# Reading a nanobody interface with a Myb-like domain, one change at a time

The starting design is a 123-residue nanobody (VHH) modelled against a Myb-like domain-containing protein from Asteroideae. Its three CDR loops lie across the target's helices, while several framework residues meet the extended stretch that follows those helices. All the structures and outcomes here are model predictions, and none comes from an experiment.

Target sequence: MASSSNWTWEQNKAFENSLVAYNNDPDRFQKIAKLLGKTVEDVKLHYQNLVDDVKAIEEGKVPLPNYKGGDAQECNKKK

Starting nanobody: EVQLVESGGGVVQPGGSLRLSCAASGITLGALIAYWYRQAAGIERELIAAITFFGETFYVDSVKGRFTISRDNSENTMYLQMNSLRAEDTGLYYCARQEPYSRDQDRNALYIWGQGTLVTVSS

Modelled complex:
């Protein structure tokens, strides 16, 4: 149970990429957990939080972001 | 390496059509929410369309019925089909994606932006 509750930027990126890659895999949460060194329970919770946030936007409960040109923070591109 | 690259911009007559592409590498366009924004000269960058993790689409009123956003997860590419173009559609078109999901109010986090592709609607 030593899995960290903190998710790094790289772990979140890999999580999302794996969600798409394993979209139709019935063992996807086990596979993602193994890949990231997280428990299946942590991965399921993280997934549910992502789903809830996306659904809130889809349902109109949270507005889509309205960014000003040039006000967005620096792009977080890795080389 | 994380990168978004837009393409498909050009010069087109009013009433014409263009199809923009946004190819992503290092990060998927198939999670969270991906966006098309545009910026006319001297104006703030404005949201025009979005597509969510679940494939739901959103449009601002000025483009609704004329523009169609879509995504191909197998190619990690998002598209914007623009029909019935008008002079007011002229501008630099950006694709963008939210930063990787995090619990800490990341709806306001930095976007990952492409470089933009220029669309000019002119006779």
């Amino acid at each position: 149970m030593a899995s960290s509750s903190n998710w790094t930027w790289e772990q979140n990126k890999a999580f999302e990429n794996s969600l798409v890659a394993y979209n139709n895999d019935p063992d996807r949460f086990q596979k993602i957990a193994k890949l990231l060194g997280k428990t299946v329970e942590d991965v399921k919770l993280h997934y549910q939080n992502l789903v809830d946030d996306v659904k809130a936007i889809e349902e109109g409960k949270v507005p889509l972001p309205n960014y000003k040109g040039g006000d967005a923070q620096e792009c977080n591109k890795k080389k | 390496e994380v990168q978004l690259v837009e393409s498909g911009g050009g010069v087109v007559q009013p009433g014409g059509s263009l199809r923009l592409s946004c190819a992503a590498s290092g990060i998927t366009l198939g999670a969270l929410i991906a966006y098309w924004y545009r910026q006319a000269a001297g104006i703030e960058r404005e949201l025009i369309a979005a597509i969510t993790f679940f494939g739901e689409t959103f449009y601002v009123d000025s483009v609704k019925g004329r523009f169609t956003i879509s995504r191909d997860n197998s190619e990690n590419t998002m598209y914007l089909q623009m029909n019935s173009l008008r002079a007011e559609d002229t501008g630099l078109y950006y694709c963008a994606r939210q930063e990787p999901y995090s619990r800490d109010q990341d709806r306001n986090a930095l976007y990952i932006w492409g470089q933009g592709t220029l669309v000019t609607v002119s006779s």

Numbering runs sequentially along each chain, without an antibody numbering scheme. CDR1 sits by target Glu16, Asn17 and Val20, CDR2 covers the helix carrying target Val54 and Glu58, and CDR3 reaches from target Trp9 across to Asp53. Each mutant is built on, and compared with, the best design so far, called the baseline.

## The loops across the target's helices

A31K puts a long, positively charged lysine in place of CDR1's Ala31, which rests against target Glu16. The change is computed to be strongly unfavorable, and the mutant has no reliable predicted placement on the target. Lysine beside glutamate sounds attractive, but charge pairing only helps if the side chain fits, and this spot probably has little room. Alanine stays.

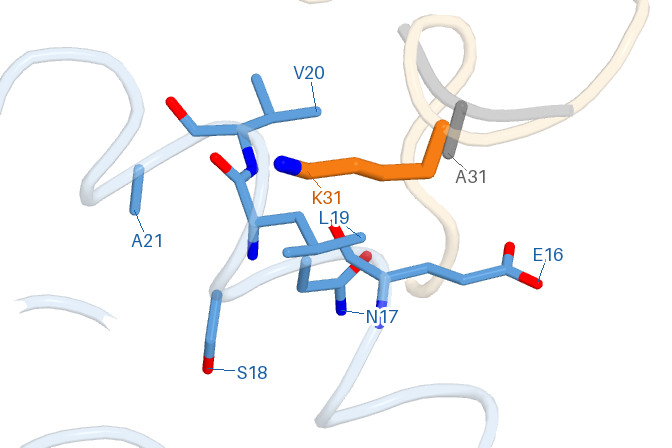
A31K overlaid on the baseline pose, with the old side chain in gray, the new one in orange, and target residues including Glu16, Asn17 and Val20 in blue. Throughout, dashed lines are the polar contacts of just the one model drawn; the text counts only contacts that most of the models share.

In CDR3, D104L replaces an aspartate that has no consistent contact with the target. This mutant comes out ahead in the prediction and becomes the baseline. Leu104 lies against target Asp53, Val54 and Ile57, and its backbone hydrogen-bonds to that aspartate. The gain may come from covering a hydrophobic patch, from removing a negative charge near an acidic helix, or from both.

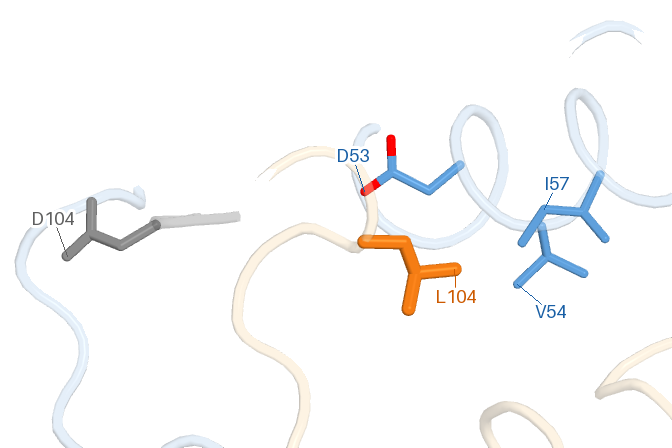
D104L beside target Asp53, Val54 and Ile57, with the earlier binder overlaid on the mutant's pose.

F58H swaps a CDR2 phenylalanine, which touches target Ile57, for a smaller and more polar ring. The prediction is essentially unchanged, so the baseline keeps phenylalanine. His58 makes no lasting contact with the target, which suggests that the original ring contributes little at this stage.

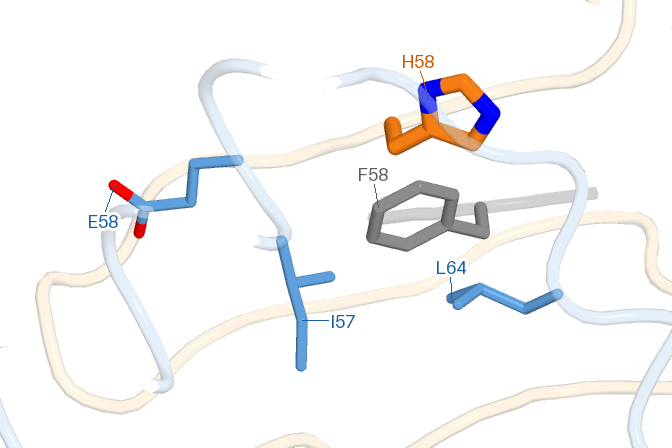
F58H near target Ile57, Glu58 and Leu64.

Back in CDR1, Thr28 contacts target Glu16, Asn17 and Val20 and makes a backbone hydrogen bond to that asparagine. With T28N, the modelled interaction gets much weaker, and the change is dropped. Asn28 still hydrogen-bonds to target Asn17 and touches Val20, but binder Gly26 loses its own bond to Asn17, while binder Ile27 and Phe53 come away from target Lys13 and Val54. Threonine's branched shape may help seat the whole loop.

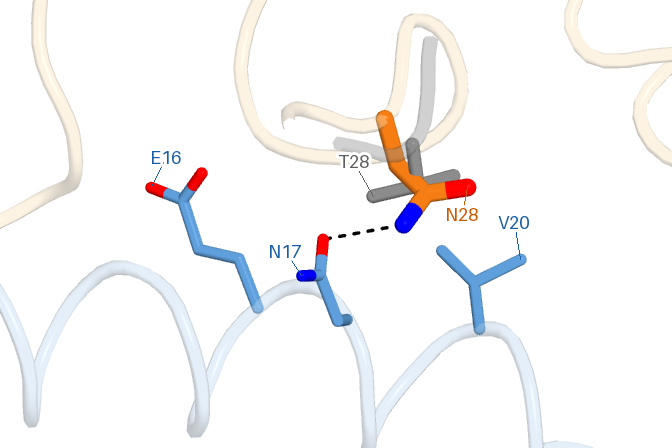
T28N with target Glu16, Asn17 and Val20.

F54R replaces a CDR2 ring that spreads over target Val51, Val54, Lys55 and Glu58. The mutant comes out behind in the prediction and is set aside. The arginine forms a salt bridge with target Glu58 and stays against Lys55, but no longer reaches either valine. An ion pair competing with water is apparently a poor trade for that hydrophobic cover.

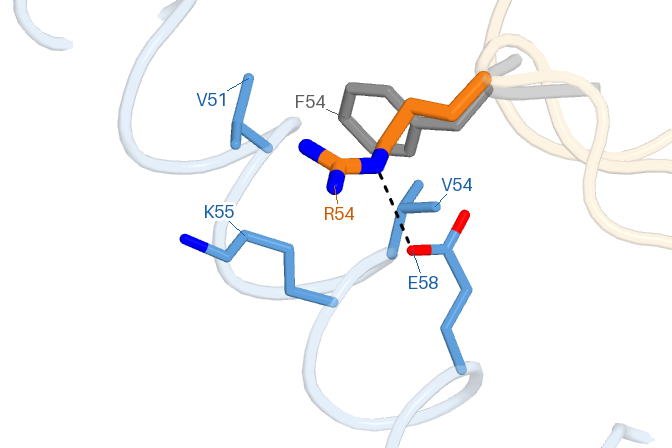
F54R among target Val51, Val54, Lys55 and Glu58.

CDR1's Leu32 leans on target Leu50, and L32H turns it into histidine. This is computed to be highly unfavorable, so leucine remains. His32 still touches target Leu50, but the nanobody shifts. Binder Gly26, Ile27 and Thr28 lose contacts with target Asn17, Lys13 and Glu16 respectively, although Thr28 gains a hydrogen bond to Asn17 and binder Ile33 meets target Val54. A flat, polar ring probably cannot fill this space as leucine does.

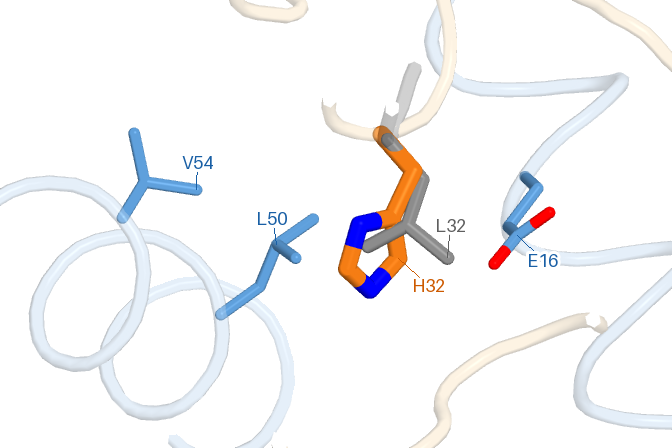
L32H with target Glu16, Leu50 and Val54.

T52V exchanges a hydroxyl for a methyl in CDR2, where Thr52 sits against target Val54 and Glu58 and hydrogen-bonds to the glutamate. In the prediction the mutant falls far behind, and it is not kept. Valine touches the same residues, but the hydrogen bond is gone. Because the two side chains are so alike in shape, that bond is the likeliest explanation.

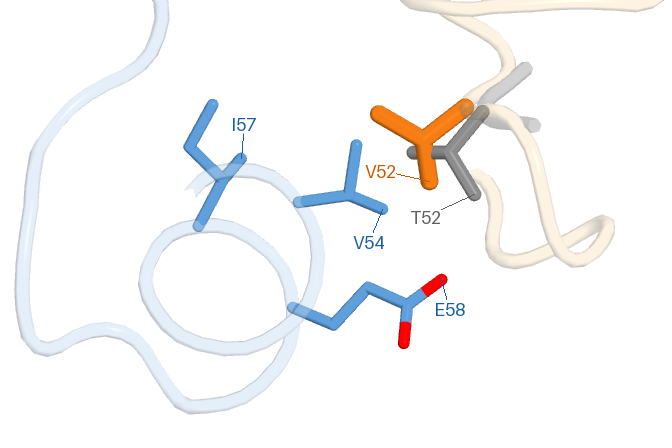
T52V facing target Val54, Ile57 and Glu58.

## CDR3 between target Trp9 and Asp53

Binder Pro100 nestles among target Trp9, Asn12 and Lys13, and P100Y puts a tyrosine there. The modelled interaction becomes far weaker, with no dependable pose from which to read new contacts. Proline is compact and restricts its own backbone, and either property could matter here. It stays in the baseline.

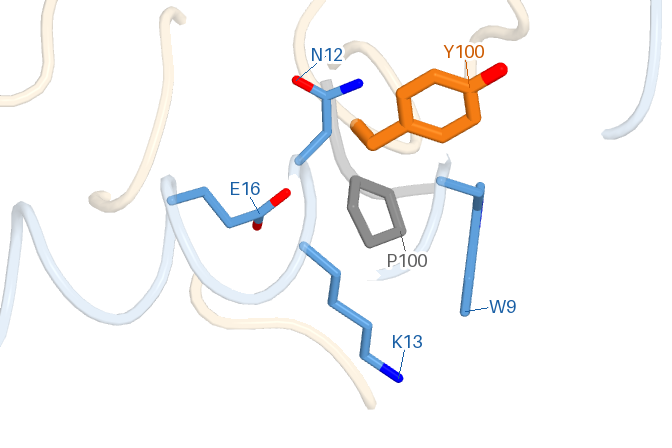
P100Y next to target Trp9, Asn12, Lys13 and Glu16.

Next door, E99I replaces binder Glu99, which hydrogen-bonds to target Trp9. The change is computed to be very unfavorable and is discarded. The model cannot place this mutant with confidence. Isoleucine's side chain cannot accept a hydrogen bond, so losing the link to the tryptophan is a plausible cause, though the loop's shape might also suffer.

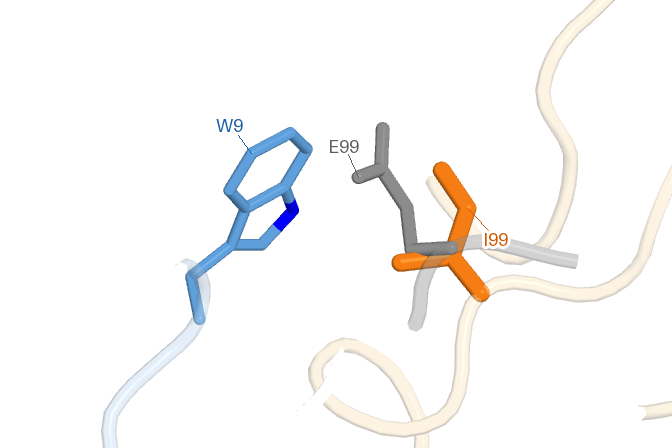
E99I overlaid on the baseline pose, beside target Trp9.

R103A trims binder Arg103, which contacts target Asn49 and forms a salt bridge with target Asp53. This one comes out far behind in the prediction, and arginine is retained. Alanine only grazes the aspartate, so the cost probably reflects losing the charge pair along with the long side chain's contact surface.

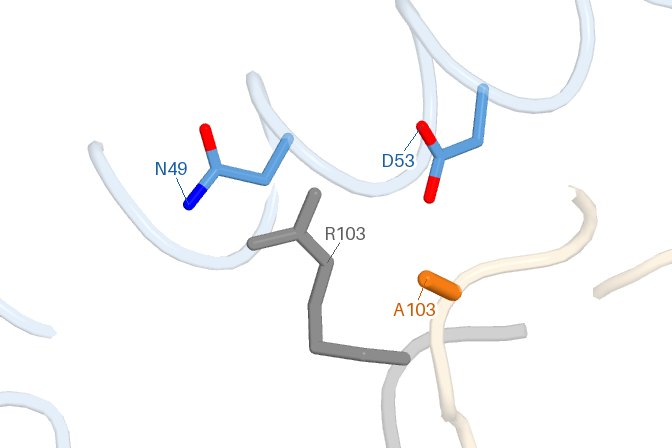
R103A with target Asn49 and Asp53.

P100F returns to the binder proline held by target Trp9, Asn12 and Lys13, this time with phenylalanine. The computed effect is strongly unfavorable, and the baseline stands. Again no trustworthy pose emerges. Since phenylalanine fares like tyrosine, the hydroxyl is unlikely to be the problem, leaving ring bulk or the loss of proline itself.

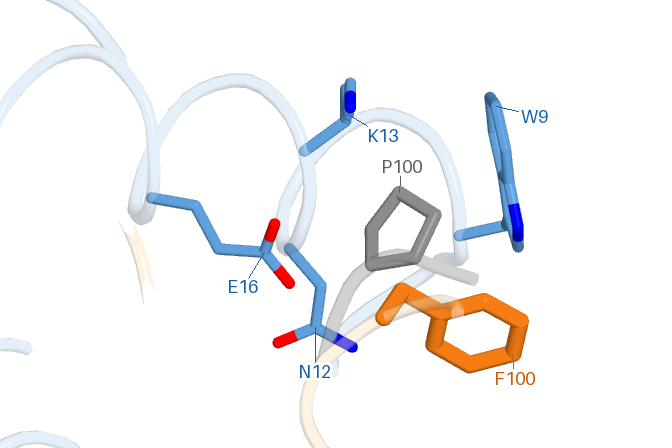
P100F among target Trp9, Asn12, Lys13 and Glu16.

At the base of CDR3, R97Q neutralizes the arginine that forms a salt bridge with target Glu16. The modelled interaction weakens sharply, and the mutant's position on the target becomes uncertain. Glutamine can donate hydrogen bonds but lacks arginine's reach and charge, suggesting that this ion pair anchors the loop. Arg97 is kept.

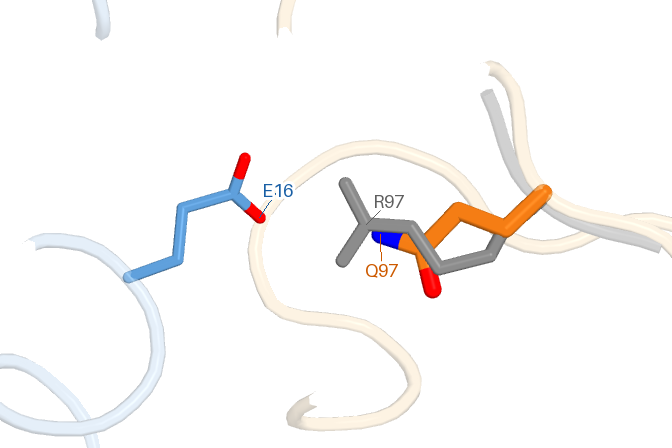
R97Q overlaid on the baseline pose, opposite target Glu16.

## Around target Glu58 and Glu16

E56K reverses the charge of CDR2's Glu56, which lies against target Glu58. The change is computed to be favorable and joins D104L in the baseline. Lys56 touches the same glutamate, while binder Leu47 loses contact with target Leu64. No salt bridge appears, so the likely benefit is more general: a negative charge beside an acidic patch has become a positive one.

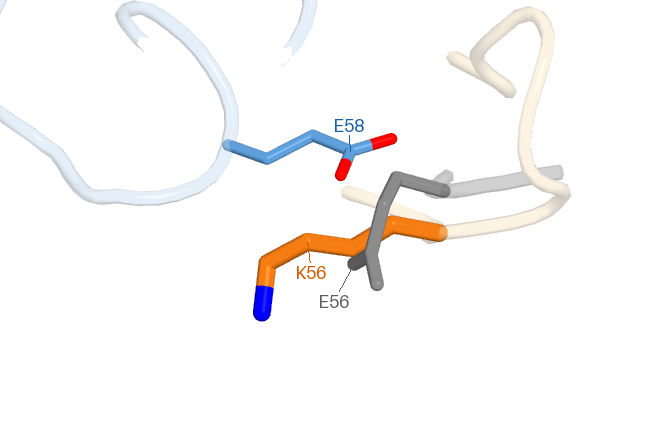
E56K alongside target Glu58.

A31R places arginine at the CDR1 alanine that touches target Glu16. The mutant lands far behind in the prediction and is dropped. Arg31 reaches target Glu16, Leu19 and Val20, but also brings its charge close to target Arg28. Binder Leu32 and Asn73 lose their contacts with target Glu16 and Val20. Together with the lysine result, this suggests that long, positive side chains meet crowding, repulsion or both.

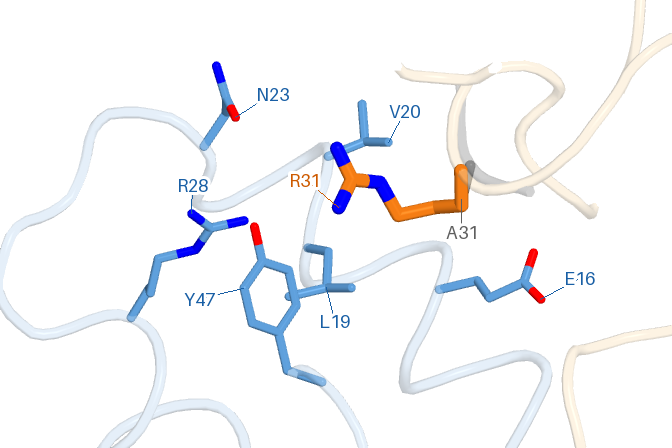
A31R with target Glu16, Leu19, Val20 and Arg28.

Y101G removes the side chain of CDR3's Tyr101. That tyrosine lies along target His46, Asn49, Leu50 and Asp53, hydrogen-bonding to the aspartate and to the backbone of Asn49 and Leu50, while its own backbone bonds to target Asn12 and Glu16. The modelled interaction gets stronger, and the mutant becomes the baseline.

Gly101 keeps only the backbone bond to target Glu16. Elsewhere, binder Val2 meets target Trp9, binder Lys56 bonds to the backbone of target Glu58, and the Leu104 backbone bond to target Asp53 reappears, while binder Ile27 leaves target Lys13. The contacts at the changed position do not explain the gain. Glycine's flexibility may let the surrounding interface settle better.

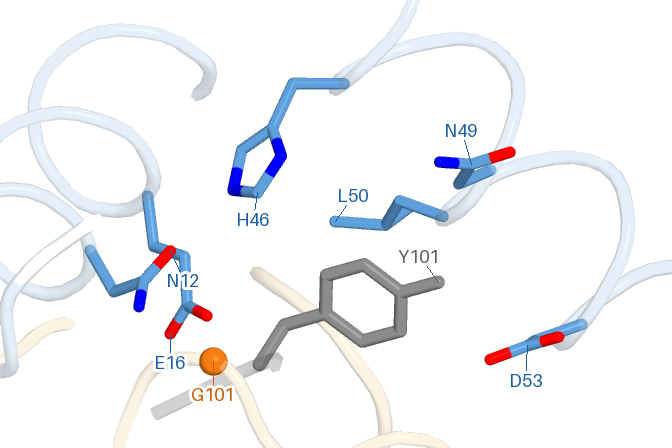
Y101G with target Asn12, Glu16, His46, Asn49, Leu50 and Asp53.

## The target's tail and the Trp9 patch

Y35W enlarges binder Tyr35, which only brushes target Pro65. This is computed to be unfavorable, so tyrosine stays. The tryptophan does sit against that proline, and binder Gln105 gains a hydrogen bond to target Asp53, but framework Tyr37 loses its bond to the backbone of target Tyr67. The larger ring may nudge the target's tail out of a better arrangement.

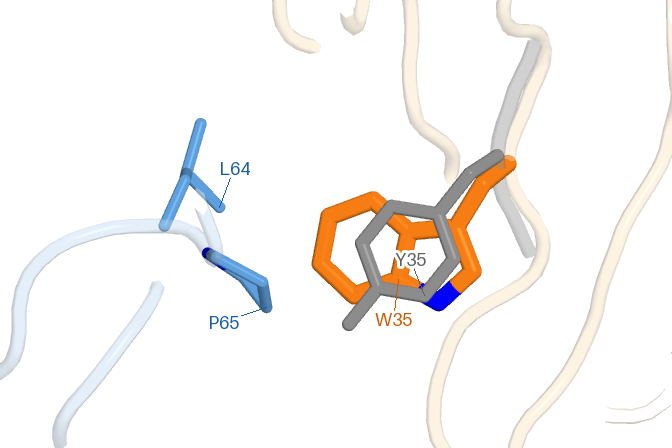
Y35W beside target Leu64 and Pro65.

In CDR3, Y111D replaces a tyrosine resting on target Tyr67 with a short, acidic side chain. The prediction puts the mutant behind, and it is not carried forward. Asp111 finds no stable partner, and the tail's contacts reshuffle: the binder gains some with target Pro65 and Lys68 and loses others with Leu64 and Asn66. The aromatic contact probably helps position this stretch.

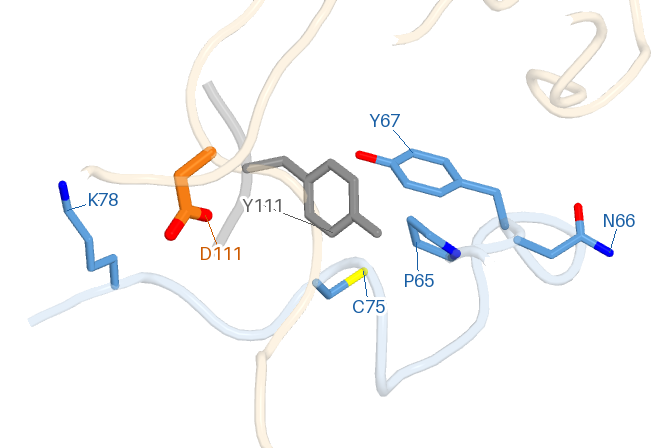
Y111D near target Pro65, Asn66 and Tyr67.

P100E introduces glutamate where the binder's proline meets target Trp9, Asn12 and Lys13. The modelled interaction gets much weaker, leaving the baseline as it is. Glu100 hardly reaches the tryptophan. Binder Gly26 and Thr28 lose their backbone bonds to target Asn17, and new contacts elsewhere do not compensate. With aromatic and acidic replacements both doing badly, proline's compact, constrained shape seems to be what this spot needs.

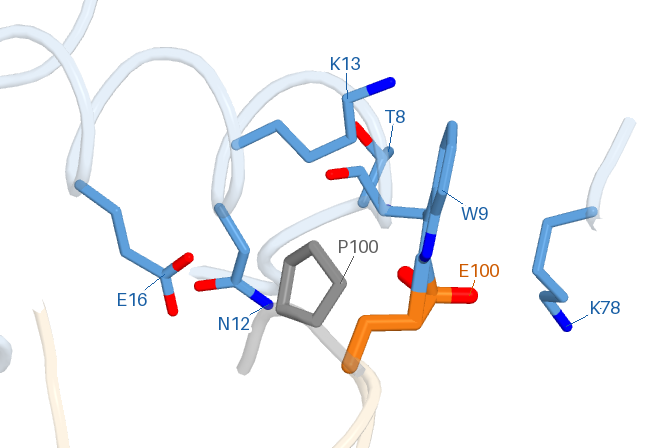
P100E with target Trp9, Asn12, Lys13 and Glu16.

## What this target wants from a binder

The best design overall carries D104L, E56K and Y101G. It comes out far ahead of the starting nanobody in the prediction, and its interface is modelled with confidence.

Final nanobody: EVQLVESGGGVVQPGGSLRLSCAASGITLGALIAYWYRQAAGIERELIAAITFFGKTFYVDSVKGRFTISRDNSENTMYLQMNSLRAEDTGLYYCARQEPGSRLQDRNALYIWGQGTLVTVSS

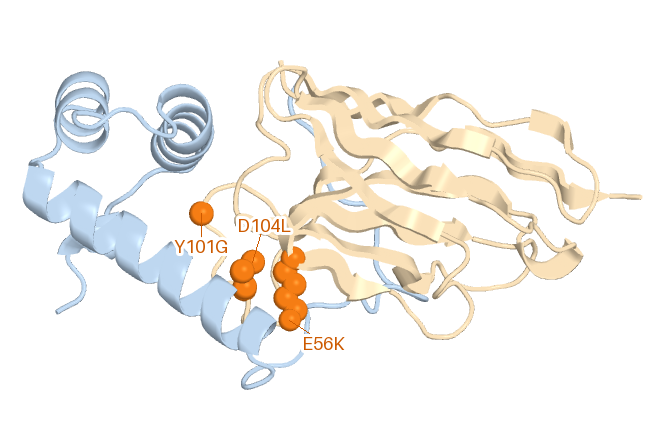
The whole final complex, with the target in pale blue, the binder in pale orange, and the side chains that differ from the start as orange spheres.

The predictions favor positive charge placed precisely against the target's acidic residues: binder Arg97 at target Glu16, Arg103 at target Asp53, and Lys56 beside target Glu58. They also favor keeping the hydrogen bonds from binder Thr52 to target Glu58 and from binder Glu99 to target Trp9. Over target Val51, Val54 and Ile57 they prefer hydrophobic cover, supplied by binder Phe54 and Leu104. Binder Leu32 plays a similar role on target Leu50, as does the ring of binder Tyr111 on target Tyr67.

Along the target helix from Trp9 to Val20, the predictions favor compact binder residues: Thr28, Ala31, Pro100 and Gly101. They disfavor long, positive side chains at binder position 31, aromatic or acidic replacements for Pro100, tryptophan at 35, and acidic residues at 56, 104 and 111. A new salt bridge or a larger contact patch is therefore worth judging by what it displaces, including the backbone hydrogen bonds around it.